User: The target is the quinol monooxygenase YgiN from Rhodovulum: MGVILSGYFKVPPAHLEDIRAALPRHIRLSRGEPGCLCFDITEDPDQPGLFNVYEEFTDAEALRAHRRRCDASAWAEVSHGIQRHYTVTGLAP

The starting design is a 72-residue minibinder: MEELVERLRRAGYELEVGRPRRDPSGIYIFSLAARPRSSASGPWVVHIVEFDDEEVFREAVRELLERLLREQ

Backbone model:
């Protein structure tokens, strides 16, 4: 059974254009990662600045590798301080 | 927070509660792994909140715990 991360993040209005501009590349690079089965981030049409998230990985190592790439990328800088609300299944505590 | 965690355990959850922490970049992080005790060999669901404001973070943690109680 794979690892599923889902939920949403909220972006302050001052950072919203930067997030919108950076998001397509972040999604494309994430979808190209080994072990990434699904990677969808969509701005909620009724709640500007709220982005719904669904990510699926083959295993915990794939998720950890994804997070390492993100932490070393331009996405980390652009997304610093966004409010993240996530649920992950397929991990052991 | 401890009162809500204890209520969740009494309501039938097995829990692994992370300590609220602040990472080096200033982000407040809380995690909670939960599963119904009736599913002791079943999958865990890990809930994570990450916020840069302490007051909003504390409220988000409280809201997460209260939501889980309502689902029981």
């Amino acid at each position: 059974m794979g690892v599923i991360l889902s939920g949403y993040f909220k972006v302050p209005p001052a950072h919203l254009e930067d997030i919108r501009a950076a998001l397509p590349r972040h999604i494309r690079l994430s979808r190209g990662e080994p072990g990434c089965l699904c990677f969808d981030i969509t701005e909620d049409p009724d709640q500007p600045g709220l982005f719904n998230v669904y990510e699926e990985f083959t295993d915990a190592e794939a998720l950890r590798a994804h997070r390492r790439r993100c932490d070393a990328s331009a996405w980390a800088e652009v997304s610093h301080g966004i409010q993240r609300h996530y649920t992950v299944t397929g991990l052991a505590p | 927070m401890e009162e809500l965690v204890e209520r969740l355990r009494r309501a039938g959850y097995e829990l692994e509660v992370g300590r609220p922490r602040r990472d080096p970049s200033g982000i407040y992080i809380f995690s909670l792994a939960a599963r119904p005790r009736s599913s002791a060999s079943g999958p865990w669901v890990v809930h994570i909140v990450e916020f840069d404001d302490e007051e909003v973070f504390r409220e988000a943690v409280r809201e997460l715990l209260e939501r889980l109680l309502r689902e029981q």

Where do they meet?

Expert: The site runs from target H80 to P93, a strand with a loop at each end. The binder's fourth strand pairs with it through backbone hydrogen bonds, extending the sheet. The structures are computed, as is every verdict on whether binding rises, falls or holds; nothing here is measured.

User: The first mutant is I48V/E50D. Binder I48 pairs with the backbone of target Y86, while E50 pairs with target R84, lies against it and forms salt bridges to R67 and R84. Is this mutant going to bind worse?

Expert: Yes, worse by prediction, with no dependable binding mode. Both side chains lose a carbon, which may cost packing and reach toward the arginines. The starting design stays.

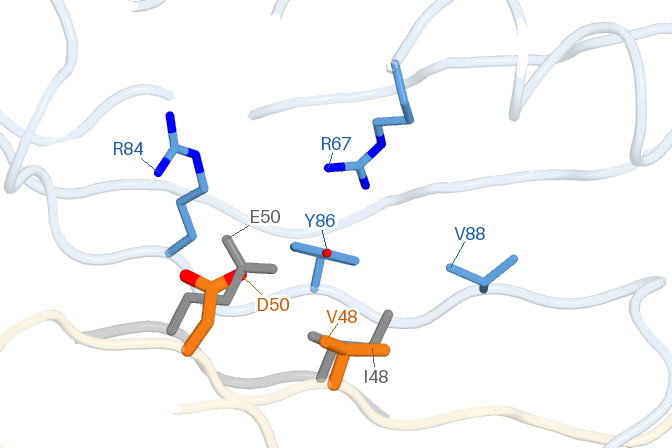
I48V/E50D near target R67, R84 and Y86, with old side chains gray, new ones orange and target residues blue. The close-ups each come from a single predicted structure, whose polar contacts are dashed; the text counts only contacts that most of the models share.

User: I48R/D52E changes I48 again, plus D52, which rests on target G81. True or false: it would outperform the starting design.

Expert: False, it is predicted to underperform badly, and its placement is uncertain. Arginine may fit poorly where a hydrophobic, strand-favoring residue sat, though D52E could contribute.

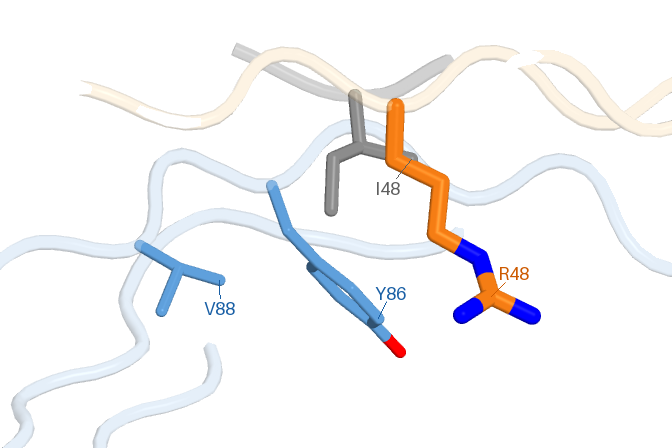
I48R beside target Y86 and V88.

User: Binder V45 sits against target T89, and H47 only grazes Y86 and T87. Does V45Y/H47T weaken or strengthen the grip?

Expert: It weakens the predicted grip, leaving no trustworthy complex. Tyrosine may be too bulky beside T89, but the two replacements cannot be separated.

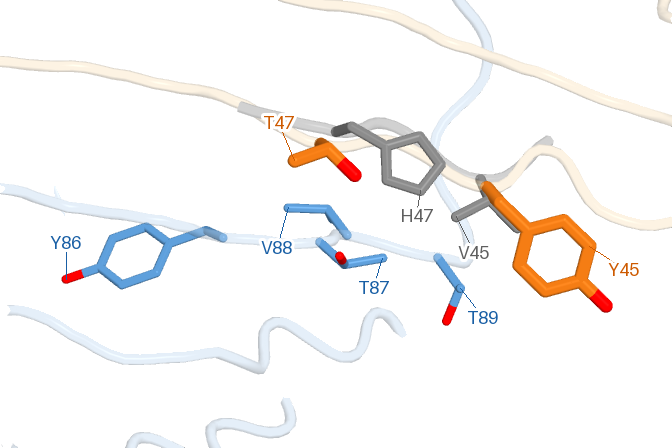
V45Y/H47T laid onto the earlier design's pose, along target Y86 to T89.

User: S41G/E50Q changes a loop serine with no lasting target contact and the glutamate bridging target R67 and R84. Does it enhance binding?

Expert: Yes, it enhances predicted binding and becomes the best design so far. Q50 loses the salt bridges but keeps its backbone bond and packing with R84. G41 makes no steady contact, and binder F51 trades target H85 for I82. The salt bridges appear dispensable, though the contacts do not explain the gain, and glycine may help by relaxing the loop.

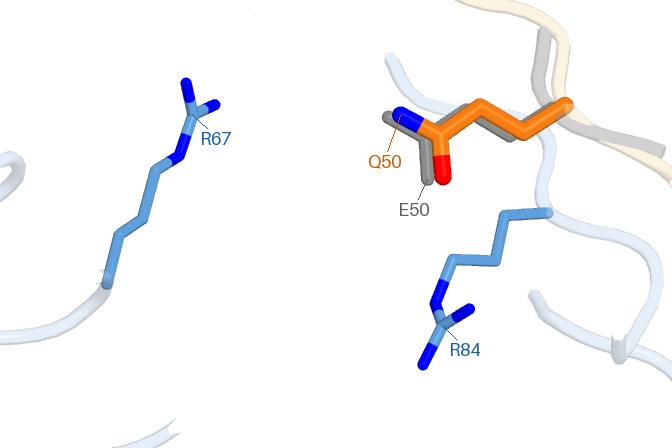
E50Q with target R67 and R84.

User: From that design, Q50E/F51Y changes the glutamine at target R84 and the phenylalanine against I82 and Q83. Summarise the binding consequence.

Expert: Reduced binding is predicted. E50 regains a salt bridge to R84, while Y51 keeps Q83 but loses I82. The restored charge pair is apparently not enough, and the added hydroxyl may disturb how the ring sits.

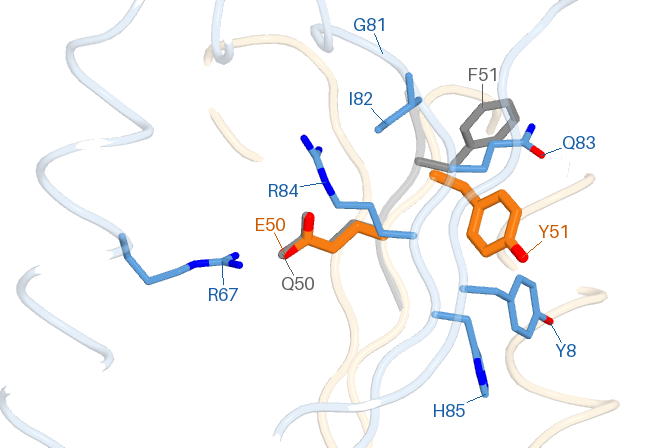
Q50E/F51Y with target R67 and G81 to H85.

User: Binder E16 lies against target P93, and I27 against H80. Statement: E16S/I27M would impair recognition. True?

Expert: True, predicted recognition is severely impaired, with no reliable docking. Serine offers less surface and methionine is more flexible than isoleucine, so either end of the site might loosen.

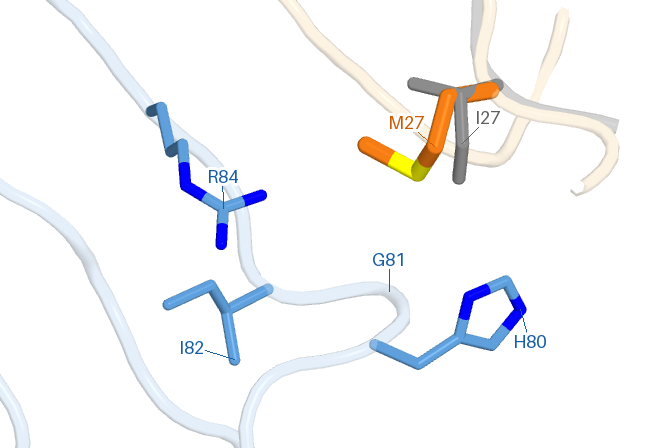
I27M near target H80, G81 and I82.

User: I27F/V45R changes the residues touching target H80 and T89. Is it going to bind worse?

Expert: Yes, much worse in the prediction, and its position is unresolved. Both replacements swap a compact, beta-branched side chain for a larger one, which may crowd the interface.

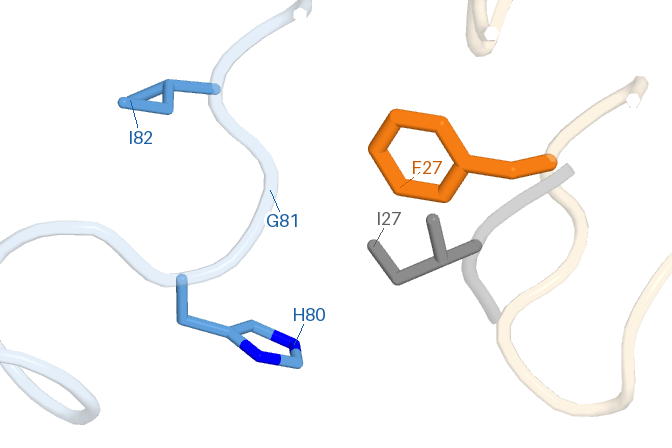
I27F next to target H80, G81 and I82.

User: V45H/A60Q changes the valine on target T89 and a helix alanine that just brushes Q83 and H85. True or false: it would outperform the best design so far.

Expert: False, it is expected to fall far short, without a credible binding mode. Tyrosine, arginine and histidine at 45 all appear in losing mutants, suggesting a preference for something small, although each comes with another replacement.

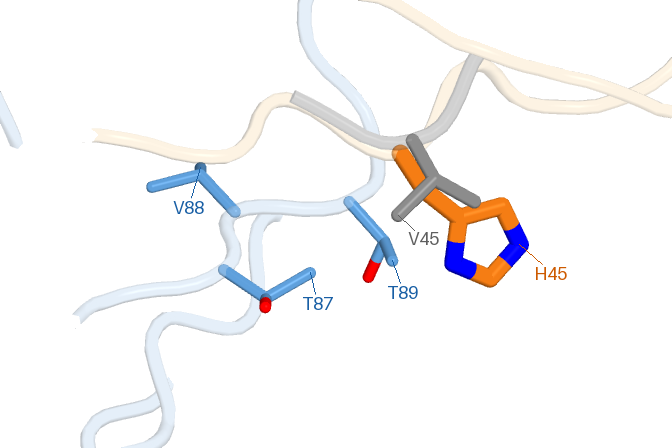
V45H beside target T87, V88 and T89.

User: Q50E/F51H returns to the residues at target R84 and at I82 and Q83. Does it weaken or strengthen the grip?

Expert: It greatly weakens the modelled grip, and the contacts become uncertain. It differs from Q50E/F51Y only at 51, so histidine fares worse than tyrosine in that setting, perhaps because its ring is smaller and more polar.

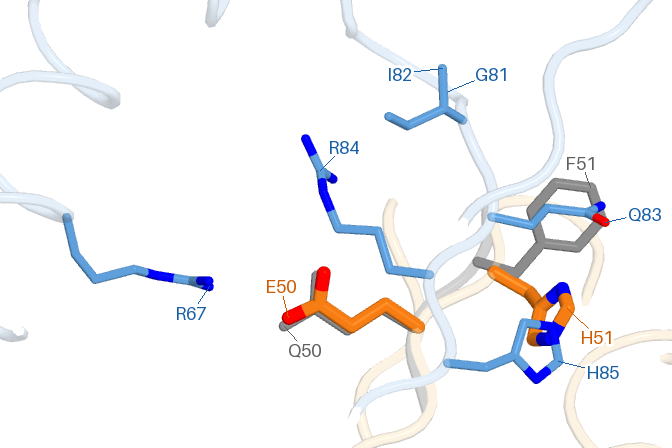
Q50E/F51H with target R67 and G81 to H85.

User: Does E16M/A60K enhance binding? E16 touches target P93, and A60 has only glancing contact with Q83 and H85.

Expert: No, it sharply reduces predicted binding, and no convincing complex emerges. Lysine may not fit the alanine's space, or losing E16 may matter. Together they also make the binder more positive, which might not suit a site bearing arginines.

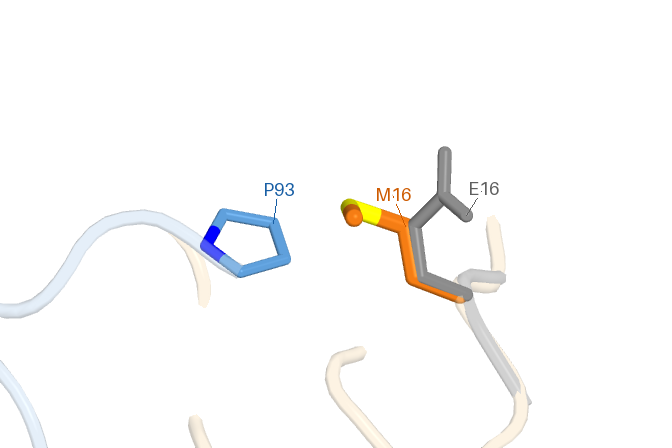
E16M laid onto the earlier design's pose, by target P93.

User: Q50M/A60Q changes the glutamine paired with target R84 and that same alanine near Q83 and H85. What is the binding consequence?

Expert: Greatly reduced binding is predicted, with the arrangement in doubt. Every mutant enlarging A60 does badly, hinting at limited room there, but methionine also removes a polar group beside R84.

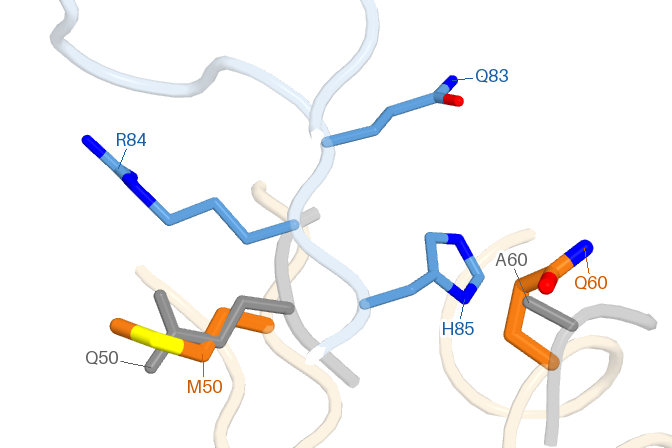
Q50M/A60Q near target Q83, R84 and H85.

User: Binder S25 hydrogen-bonds to target H80, and I48 to the backbone of Y86. Statement: S25A/I48P would impair recognition. True?

Expert: True, the computed recognition drops steeply, and the binder has no settled placement. Proline lacks the backbone NH used in strand pairing and distorts strands, making it the likely culprit. Alanine also removes the serine hydroxyl.

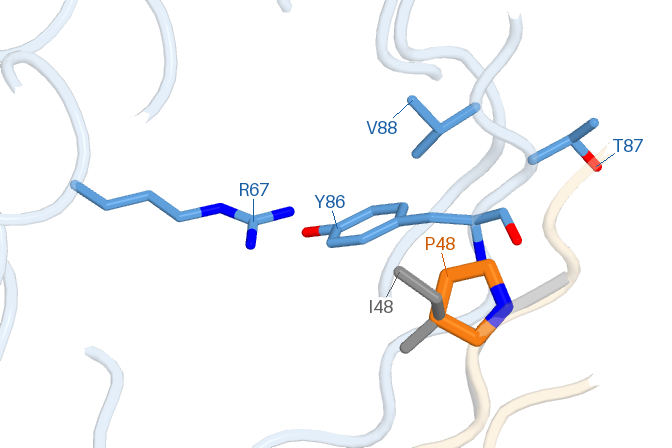
I48P laid onto the earlier design's pose, with target R67 and Y86 to V88.

User: W44I/I48V changes the tryptophan against target P93 and the isoleucine paired with Y86. Is it going to bind worse?

Expert: Yes, far worse by prediction, with no dependable structure for the pair. Aromatic rings stack well on proline, so losing tryptophan plausibly hurts. I48V, however, is also part of an earlier losing mutant.

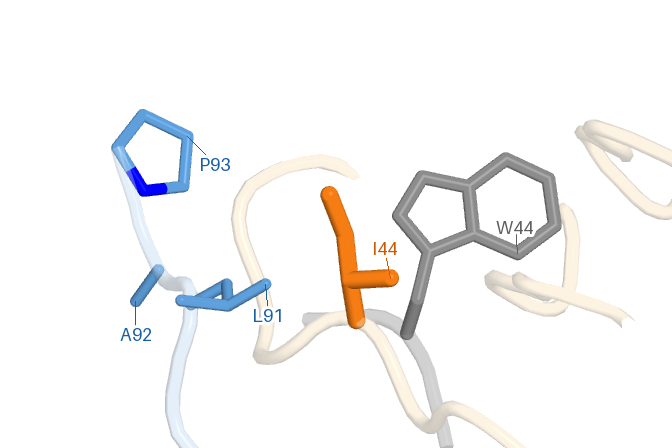
W44I near target L91, A92 and P93.

User: Binder V46 pairs with the backbone of target V88, and V49 hardly reaches R84 and H85. True or false: V46T/V49L would outperform the best design so far.

Expert: True, it is predicted to outperform it by a wide margin, and both replacements carry forward. T46 keeps the backbone bond to V88. L49 now packs against H85, and binder F51 shifts from I82 back to H85. Leucine's longer reach may fill a gap while threonine preserves the strand's beta-branching, though neither is tested alone.

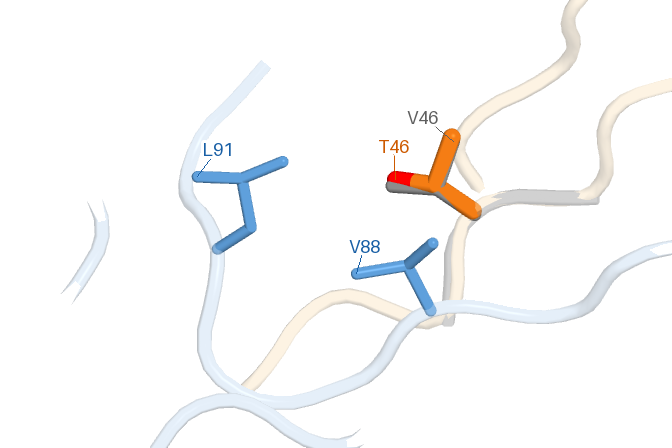
V46T with target V88 and L91.

User: Building on that, A34M/D52A changes a strand alanine with no steady target contact and the aspartate on target G81. Does it weaken or strengthen the grip?

Expert: It strengthens the predicted grip, making this the best design so far. A52 still rests on G81, and M34 has no lasting target contact, so the contacts leave the gain unexplained. Alanine may spare the cost of partly burying a charge, or methionine may firm up the binder's fold.

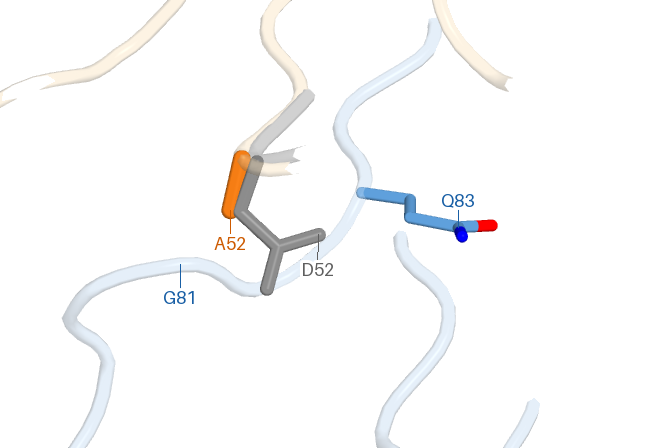
D52A beside target G81 and Q83.

User: R37A/F51Y changes a loop arginine without regular target contact and the ring against target Q83 and H85. Does it enhance binding?

Expert: No, it reduces predicted binding. A37 makes no steady contact. Y51 keeps its packing and adds a hydrogen bond to H85, and binder Q50 gains one to R84, but V45 loses target T89. The new polar contacts may not repay the lost packing. Both mutants containing F51Y lose, which points toward phenylalanine without isolating it.

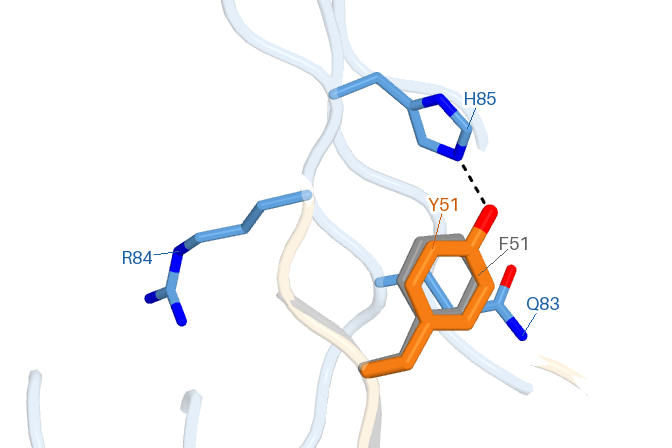
F51Y with target Q83, R84 and H85.

User: Which design is best overall?

Expert: The one combining S41G/E50Q, V46T/V49L and A34M/D52A. Its modelled interface is confident, and it is predicted to bind far better than the start: MEELVERLRRAGYELEVGRPRRDPSGIYIFSLAMRPRSSAGGPWVTHILQFADEEVFREAVRELLERLLREQ

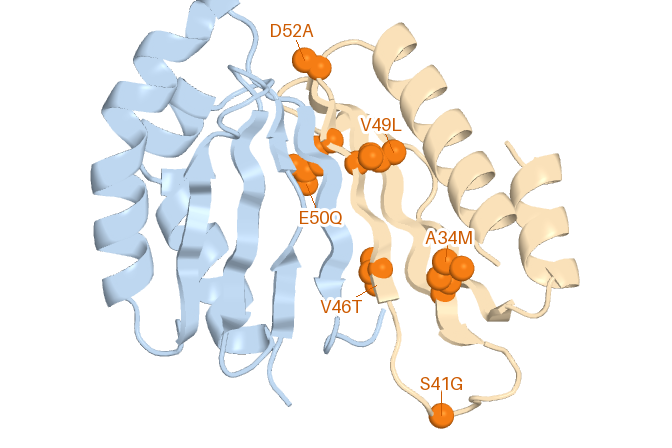
The whole final complex, target pale blue and binder pale orange, with side chains that differ from the start as orange spheres.

User: What does this target want from a binder?

Expert: The predictions favor an unbroken strand, with binder positions 46, 48 and 50 pairing with the backbones of target V88, Y86 and R84. They favor threonine at 46, isoleucine at 48 and neutral glutamine at 50. Alongside these, compact V45 meets target T89, hydrophobic L49 and F51 cover H85, and F51 also reaches Q83.

At one end of the site, binder S25 hydrogen-bonds to target H80, I27 packs against it, and small A52 rests on G81. At the other, binder E16, A33 and aromatic W44 gather around target P93.

The predictions disfavor proline, arginine or valine at 48, larger residues at 45 and 60, polar rings at 51, and the replacements tried at 16, 27 and 44. An added salt bridge or hydrogen bond does not guarantee a predicted gain. Because all replacements come in pairs, these preferences for individual positions remain inferences.